Designing a minibinder against a Nocardioides simplex phage protein

A phenylalanine sits on a helix of the target, a phage protein from Nocardioides simplex, with a tryptophan one turn away and polar and charged residues around the pair. A 63-residue minibinder meets this site with two helices. All structures and outcomes here are computed rather than measured, so they are a model's predictions of binding.

Target sequence: MSDVKVIDLLSESYAERLDVLWRAVDEAAKNEDRLAGSEAASGRTLDEGISDSVRLAEQYEALRAEAIEDAKANRRHVEMRLERKAWRELKEKHPPRVGDEYAKEDVDSDRAAGLNVDTASDDLLYAAIQVPEFSSRAAFDEWADKLTNGQFTTLTFAAWEHANRARFNPKALPASLTRSSATN

Starting binder: MTREEALEEIGRAADFLYALIRKYLIKDDGDKREALRVFIDFMSRRFPGFDDDEIIRAMEAKL

Backbone model:
Amino acid sequence: MSDVKVIDLLSESYAERLDVLWRAVDEAAKNEDRLAGSEAASGRTLDEGISDSVRLAEQYEALRAEAIEDAKANRRHVEMRLERKAWRELKEKHPPRVGDEYAKEDVDSDRAAGLNVDTASDDLLYAAIQVPEFSSRAAFDEWADKLTNGQFTTLTFAAWEHANRARFNPKALPASLTRSSATN
Amino acid sequence: MTREEALEEIGRAADFLYALIRKYLIKDDGDKREALRVFIDFMSRRFPGFDDDEIIRAMEAKL
Repeated sequence: MSDVKVIDLLSESYAERLDVLWRAVDEAAKNEDRLAGSEAASGRTLDEGISDSVRLAEQYEALRAEAIEDAKANRRHVEMRLERKAWRELKEKHPPRVGDEYAKEDVDSDRAAGLNVDTASDDLLYAAIQVPEFSSRAAFDEWADKLTNGQFTTLTFAAWEHANRARFNPKALPASLTRSSATN
Repeated sequence: MTREEALEEIGRAADFLYALIRKYLIKDDGDKREALRVFIDFMSRRFPGFDDDEIIRAMEAKL
């Protein structure tokens, strides 16, 4: 049974502000690493207060939480699930394009995706999205029409990736079971 | 899943993302950057044996 996938579509204003702030966090962290190296070499000590990168990271998390609450308030908190049967039916309804009458890129993309990438997107999202709930296809279409092309692309990719992932295979994961990651 | 199988899945996902970018004529650098960020986040969580640089290289191999 597929897990639920959660996507928060942040407003353009929040997304831009978060991007700017995240870059400031990263830049401050790099400066602090450089200064820490210089301090060790010179024997000078830095200020013991909260570092700029930590302070900015706290501001980032606060802004991110605000952005997520805004997404929820504006029906931009999206939860997706797609059953294997529904996924199979979607692929049957939207078979990949084949033949010389189509551009090679479209034929190659459809073959890789397992379906017609041009026609499947709306149906995939309607089938996958559990939150918001839509009383009808028309209600979904109206909601989807208010999305930017970037937001629509993000949701479509997320739904496809969630539906199309390979099954877990323990023998295939021994190295990844021991992987240490700096990201959370 | 083998490392090679995971790279094939990452490449397949990249092909799909590129197809969506092309279909919706996404030209804004901010939108492309957001799509890339989402892709890397999804692939790194799905395939924890890959770091962000490996995922980016696999994407770039499909261009």

At the start, the binder's Ala13, Phe16, Leu17 and Leu20 in helix 1, and its Phe39 and Phe42 in helix 2, gather around that phenylalanine, target Phe157. Each binder mutant is made from the current lead and compared with it. Its substitutions carry forward only if it takes over that role.

What happens with leucine 17 to phenylalanine in helix 1 and methionine 43 to glutamine in helix 2?

Result: Predicted binding is weaker. Leu17 originally rests on target Phe157 and Met43 on target Glu161. The mutant cannot be placed reliably on the target, so there are no new contacts to explain the decline.

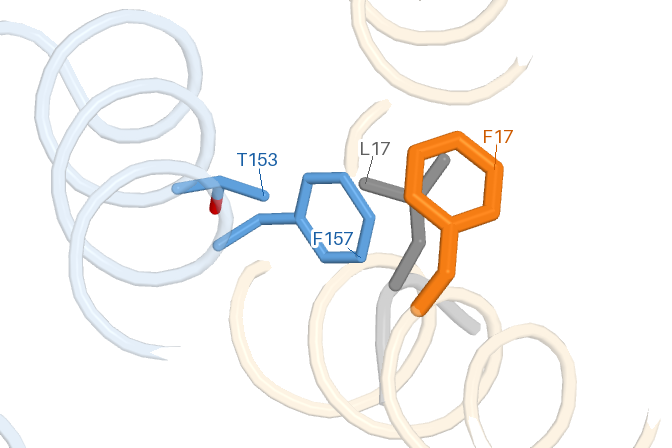
Leucine 17 to phenylalanine, with the old side chain gray, the new one orange, and target Thr153 and Phe157 blue. Throughout, dashed lines are the polar contacts of just the one model drawn; the text counts only contacts that most of the models share.

How does aspartate 31 to glutamine, in helix 2, fare?

Result: This is a far better predicted binder, and it becomes the current lead. Gln31 keeps the contact with target Gly150 and adds a hydrogen bond to the backbone of target Gln151, while binder Asp29 gains a salt bridge to target Arg23. The longer, neutral amide can donate a hydrogen bond, and shedding a negative charge probably also helps near the target's acidic Glu12.

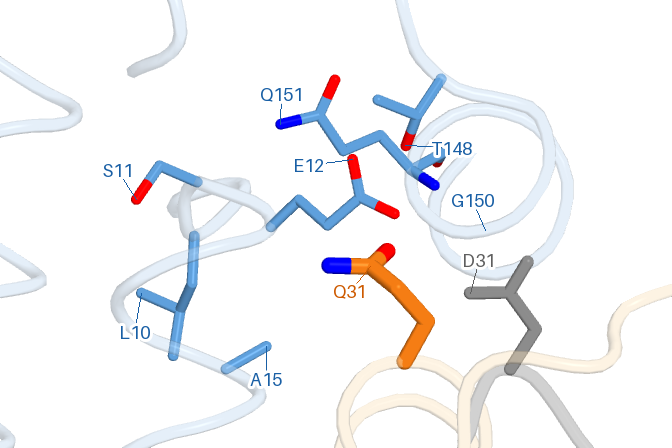
Aspartate 31 to glutamine, with target Glu12, Gly150 and Gln151.

What about tyrosine 24 to leucine in helix 1, with isoleucine 26 to glutamate and aspartate 28 to histidine in the following loop?

Result: The set is predicted to be severely damaging, and no dependable bound arrangement emerges. In the current lead, Tyr24 lies against target Asn149 and Phe152, and Ile26 also meets that asparagine. Disturbing this packing may be responsible, but no single substitution can be blamed.

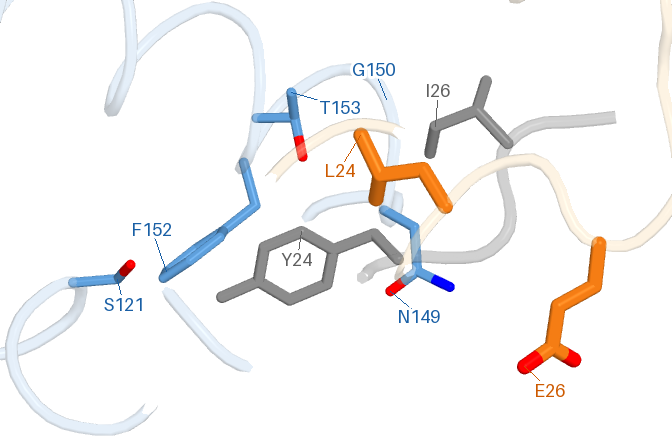
Tyrosine 24 to leucine and isoleucine 26 to glutamate, with target Asn149, Phe152 and Thr153.

What does leucine 20 to serine do in helix 1?

Result: Predicted binding is much weaker. Leu20 fits against target Thr156 and Phe157, whereas serine only grazes target Thr153. A short polar side chain probably leaves this nonpolar surface poorly covered.

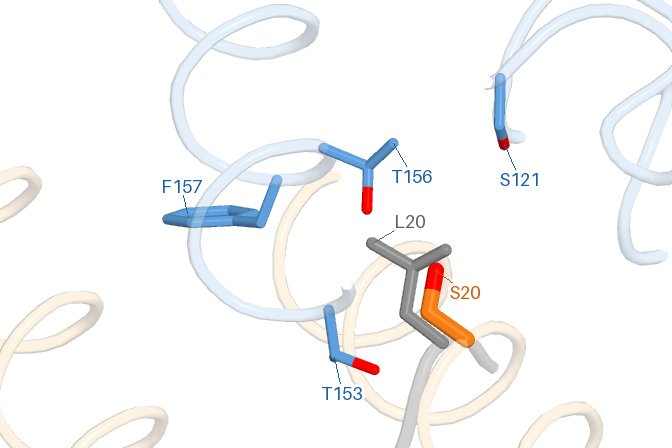
Leucine 20 to serine, with target Thr153, Thr156 and Phe157.

What follows from phenylalanine 16 to tyrosine in helix 1 and glycine 30 to arginine in helix 2?

Result: The pair is predicted to improve binding and joins the current lead. Tyr16 keeps the old ring's contacts with target Ala113, Val117, Phe157 and Trp160. Arg30 lies along target Ala15, Glu16 and Asp19, which glycine scarcely reaches, and forms a salt bridge with target Glu12. A positive charge on this acidic patch is a plausible explanation, though neither substitution is tested alone.

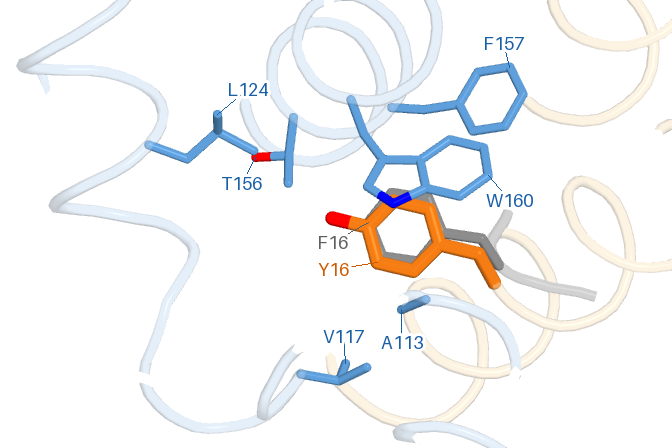
Phenylalanine 16 to tyrosine, with target Ala113, Val117, Phe157 and Trp160.

How do arginine 12 to lysine and aspartate 15 to isoleucine in helix 1 combine with leucine 25 to glycine in the loop?

Result: Predicted binding is stronger, and all three carry forward. Lys12 touches target Ala112 but, like the arginine, sits near the positive target Arg167. Ile15 retains target Ala112 and adds Ser109, while Gly25 gives up target Asn149 and Thr153. Binder Tyr24 also gains a hydrogen bond to target Ser121. The gains along helix 1 may outweigh the loop's losses.

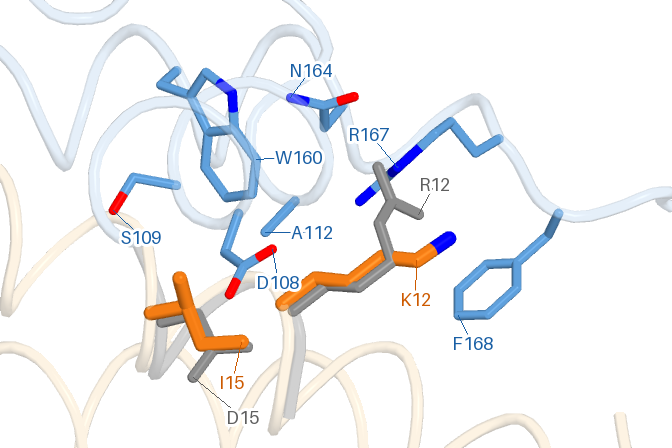
Arginine 12 to lysine and aspartate 15 to isoleucine, with target Ser109, Ala112 and Arg167.

What is the effect of alanine 13 to tyrosine in helix 1 and arginine 33 to aspartate in helix 2?

Result: The combination is computed to be strongly unfavorable. Tyr13 keeps alanine's partners, target Phe157 and Trp160, and extends to target Glu161 and Phe168. Asp33 loses arginine's salt bridge to target Asp19. Despite its added contacts, the ring may crowd a tight spot, or the reversed charge may suit the acidic patch poorly.

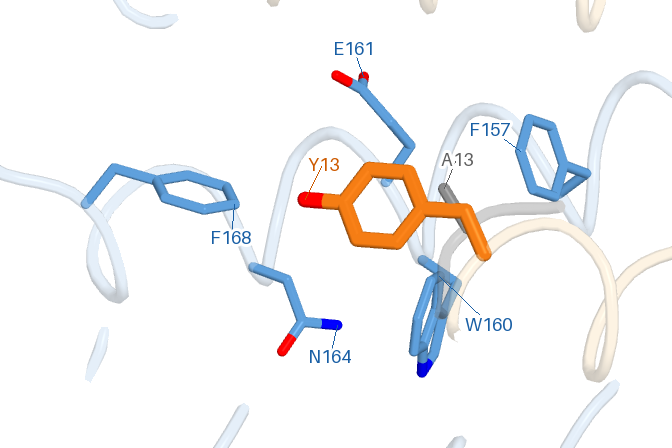
Alanine 13 to tyrosine, with target Phe157, Trp160, Glu161 and Phe168.

What comes of phenylalanine 42 to valine and methionine 43 to asparagine in helix 2, plus proline 48 to histidine in a loop?

Result: This is a much poorer predicted binder. Phe42 spans target Lys5, Ile7, Phe157, Ala158 and Glu161, but valine reaches only the glutamate, which Asn43 now merely brushes. Position 48 has no lasting contact either way. Shortening two neighboring side chains probably thins the packing along helix 2.

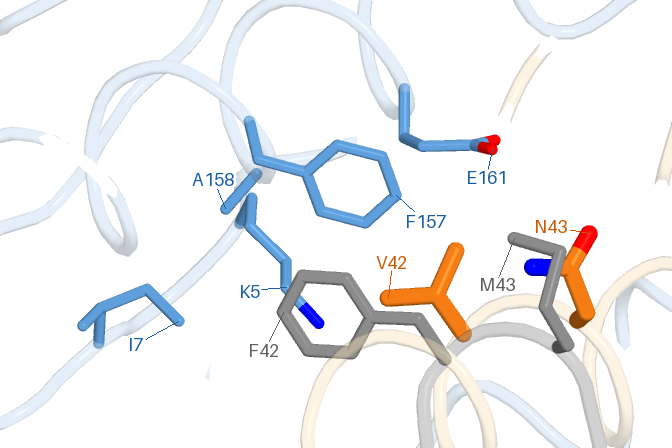
Phenylalanine 42 to valine and methionine 43 to asparagine, with target Ile7, Phe157 and Glu161.

How about isoleucine 26 to leucine in the loop, with valine 38 to alanine and arginine 46 to glutamate in helix 2?

Result: Together they are predicted to impair binding. Leu26 adds contacts with target Gly150 and Thr153, but Ala38 loses target Thr154. Glu46 puts a negative charge beside target Glu161, where arginine makes a salt bridge. Repulsion and lost packing could both contribute.

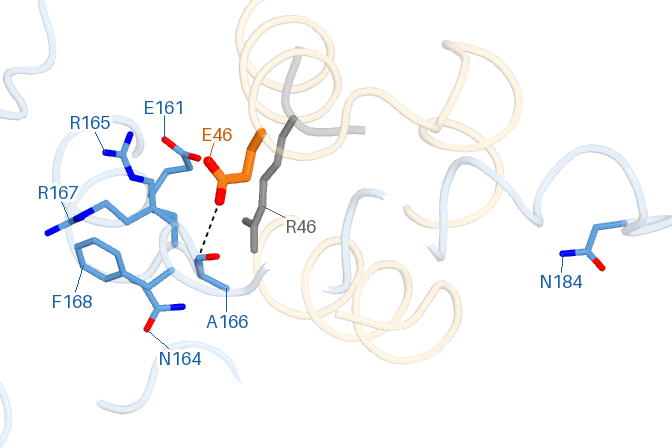
Arginine 46 to glutamate, with target Glu161, Arg165 and Phe168.

What does phenylalanine 42 to methionine do alone?

Result: It is predicted to be tolerated, and the current lead stays. Methionine loses target Lys5, Ile7 and Glu161 but holds target Phe157 and Ala158, suggesting that a flexible hydrophobic chain covers enough of the surface.

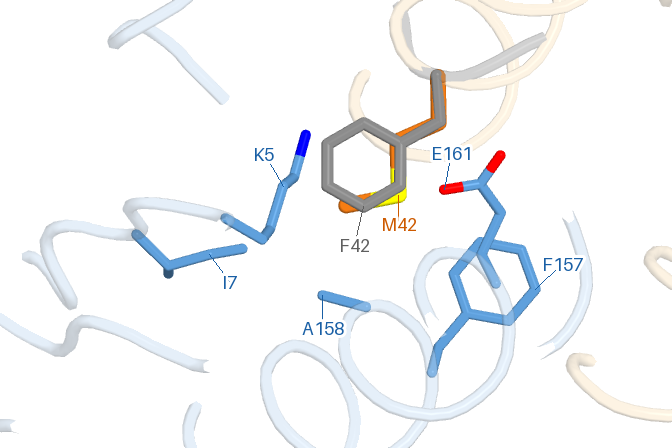
Phenylalanine 42 to methionine, with target Lys5, Ile7, Phe157 and Ala158.

And phenylalanine 47 to tyrosine, in the loop after helix 2?

Result: Predicted binding is about the same. Phe47 only skims target Phe168, and tyrosine finds no persistent partner, so little changes at the interface.

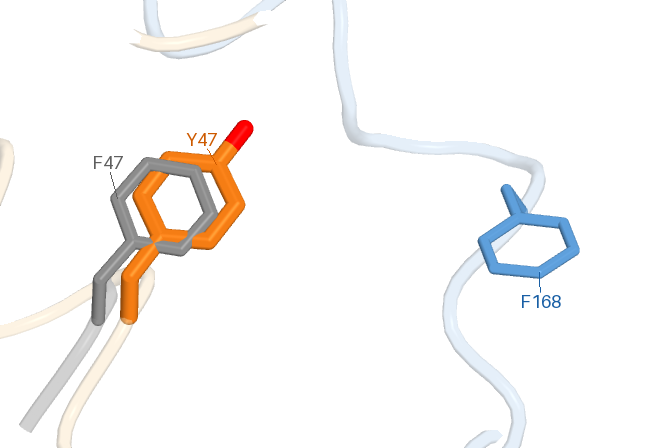
Phenylalanine 47 to tyrosine, with target Phe168.

What happens with phenylalanine 39 to methionine in helix 2 and phenylalanine 47 to glutamate?

Result: Predicted binding is far weaker. Met39 still meets target Phe157 and Glu47 has no stable target contact, while binder Val38 loses target Thr154. The contacts do not readily explain so large a drop. One or both rings might support the binder's own fold.

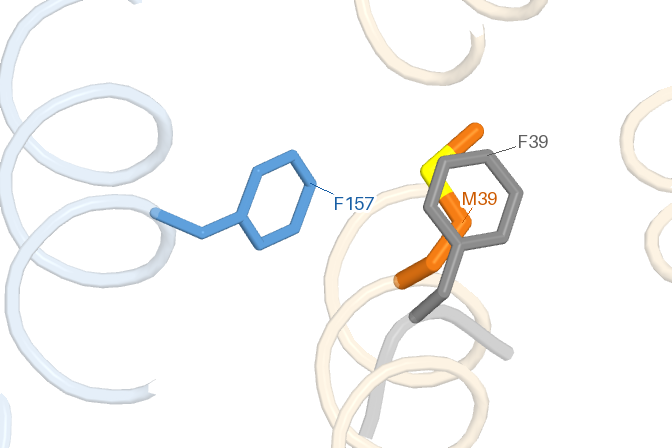
Phenylalanine 39 to methionine, with target Phe157.

How do methionine 1 to leucine at the N-terminus, glutamine 31 to methionine and phenylalanine 39 to tyrosine fare together?

Result: The set is computed to be roughly neutral and is not kept. Leu1 preserves the contact with target Phe168, and Tyr39 keeps a ring on target Phe157. Gln31 is only loosely engaged in the current lead, and Met31 just grazes target Glu12, so there may be little to lose there.

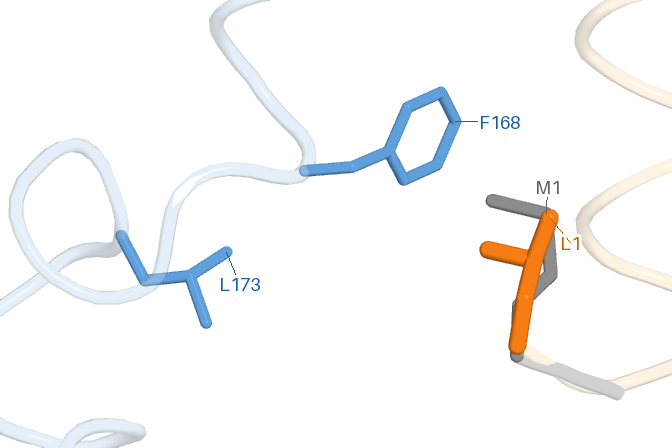
Methionine 1 to leucine, with target Phe168 and Leu173.

What of tyrosine 24 to asparagine with phenylalanine 42 to isoleucine?

Result: This is a comparable predicted binder, so the current lead stands. Asn24 loses the ring's packing and its hydrogen bond to target Ser121, but keeps the backbone hydrogen bond to target Asn149 and adds a bond to target Thr153, which may compensate. Ile42 loses target Lys5 and Ile7 yet, like methionine and unlike valine, still reaches target Phe157 and Ala158.

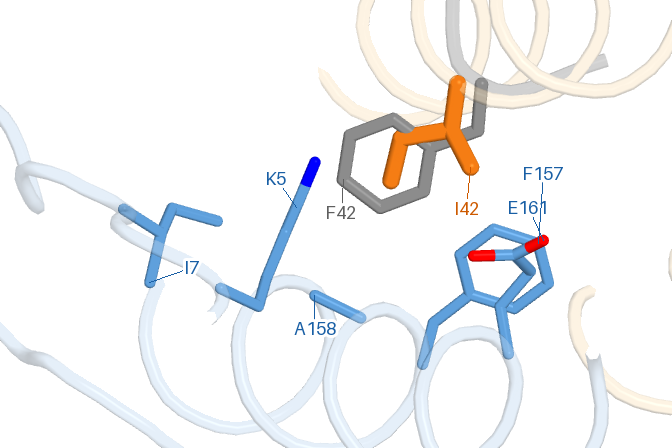
Phenylalanine 42 to isoleucine, with target Phe157, Ala158 and Glu161.

What if isoleucine 26 to threonine accompanies valine 38 to alanine?

Result: The pair is computed to be unfavorable. Thr26 trades packing on target Asn149 for hydrogen bonds to its backbone and to target Thr153, while Ala38 hardly reaches target Thr154. Both mutants carrying Ala38 decline, hinting that valine's bulk matters, though it is never changed alone.

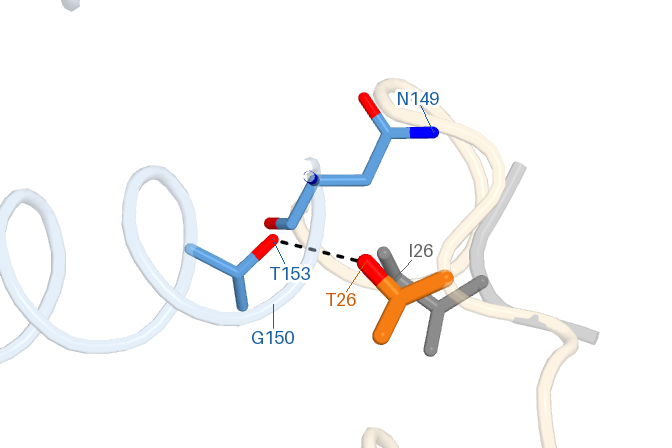
Isoleucine 26 to threonine, with target Asn149, Gly150 and Thr153.

How does tyrosine 16 to aspartate fare?

Result: It is predicted to impair binding severely, and the mutant's placement on the target is uncertain. Tyr16 nestles among target Ala113, Val117, Phe157 and Trp160. Aspartate is probably too short to fill this hydrophobic pocket, and its charge would be costly to bury.

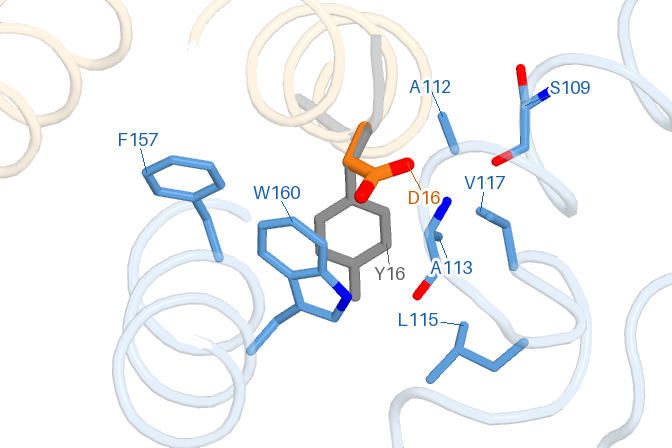
Tyrosine 16 to aspartate, overlaid on the earlier design's pose, with target Ala113, Val117, Phe157 and Trp160.

What do lysine 12 to isoleucine and leucine 17 to histidine do in helix 1?

Result: Both together are predicted to be tolerated, without displacing the current lead. Ile12 keeps target Ala112, adds target Trp160 and removes a positive charge near target Arg167, while His17 still touches target Phe157. Losses elsewhere, including binder Ala19 against target Val117, may offset any gain.

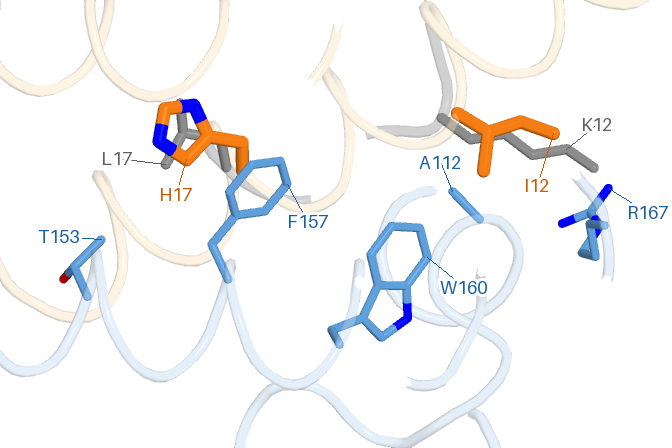
Lysine 12 to isoleucine and leucine 17 to histidine, with target Ala112, Phe157, Trp160 and Arg167.

What about leucine 17 to glycine?

Result: Predicted binding is essentially unchanged, and leucine stays. Glycine makes only glancing contact with target Phe157, so leucine's packing there appears dispensable. The earlier decline with Phe17 might instead reflect added bulk or the accompanying Gln43.

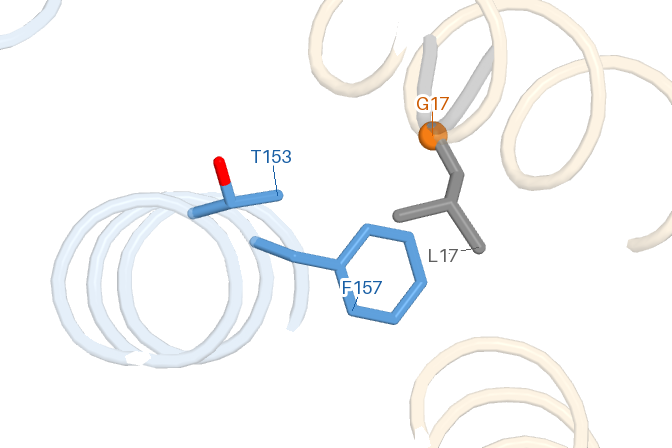
Leucine 17 to glycine, with target Thr153 and Phe157.

The best design overall carries arginine 12 to lysine, aspartate 15 to isoleucine, phenylalanine 16 to tyrosine, leucine 25 to glycine, glycine 30 to arginine and aspartate 31 to glutamine. It is a far better predicted binder than the start, with a confidently modelled interface.

Final binder: MTREEALEEIGKAAIYLYALIRKYGIKDDRQKREALRVFIDFMSRRFPGFDDDEIIRAMEAKL

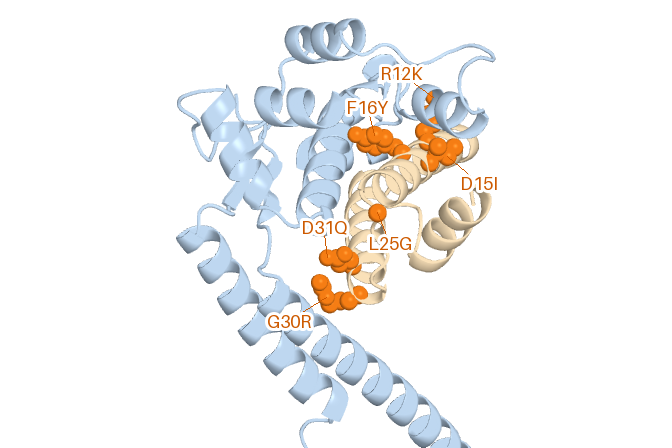
The final complex, with the target pale blue, the binder pale orange and side chains that differ from the start as orange spheres.

The predictions favor a binder that covers target Phe157 and Trp160 with hydrophobic side chains. The clearest cases are an aromatic ring at binder position 16 and leucine at 20, where aspartate and serine respectively are very costly. Position 42 accepts phenylalanine, methionine or isoleucine, while 17 can lose its side chain altogether. Combined substitutions suggest, less firmly, keeping a small residue at 13, valine at 38 and rings at 39 and 47.

Around that core, the predictions favor glutamine over aspartate at binder position 31 and, with less certainty, isoleucine at 15, arginines at 30 and 33 facing target Glu12 and Asp19, and arginine at 46 facing target Glu161. They argue against placing negative charges beside these target acids, shortening binder residues 42 and 43 together, or assuming that extra contacts alone mean stronger predicted binding.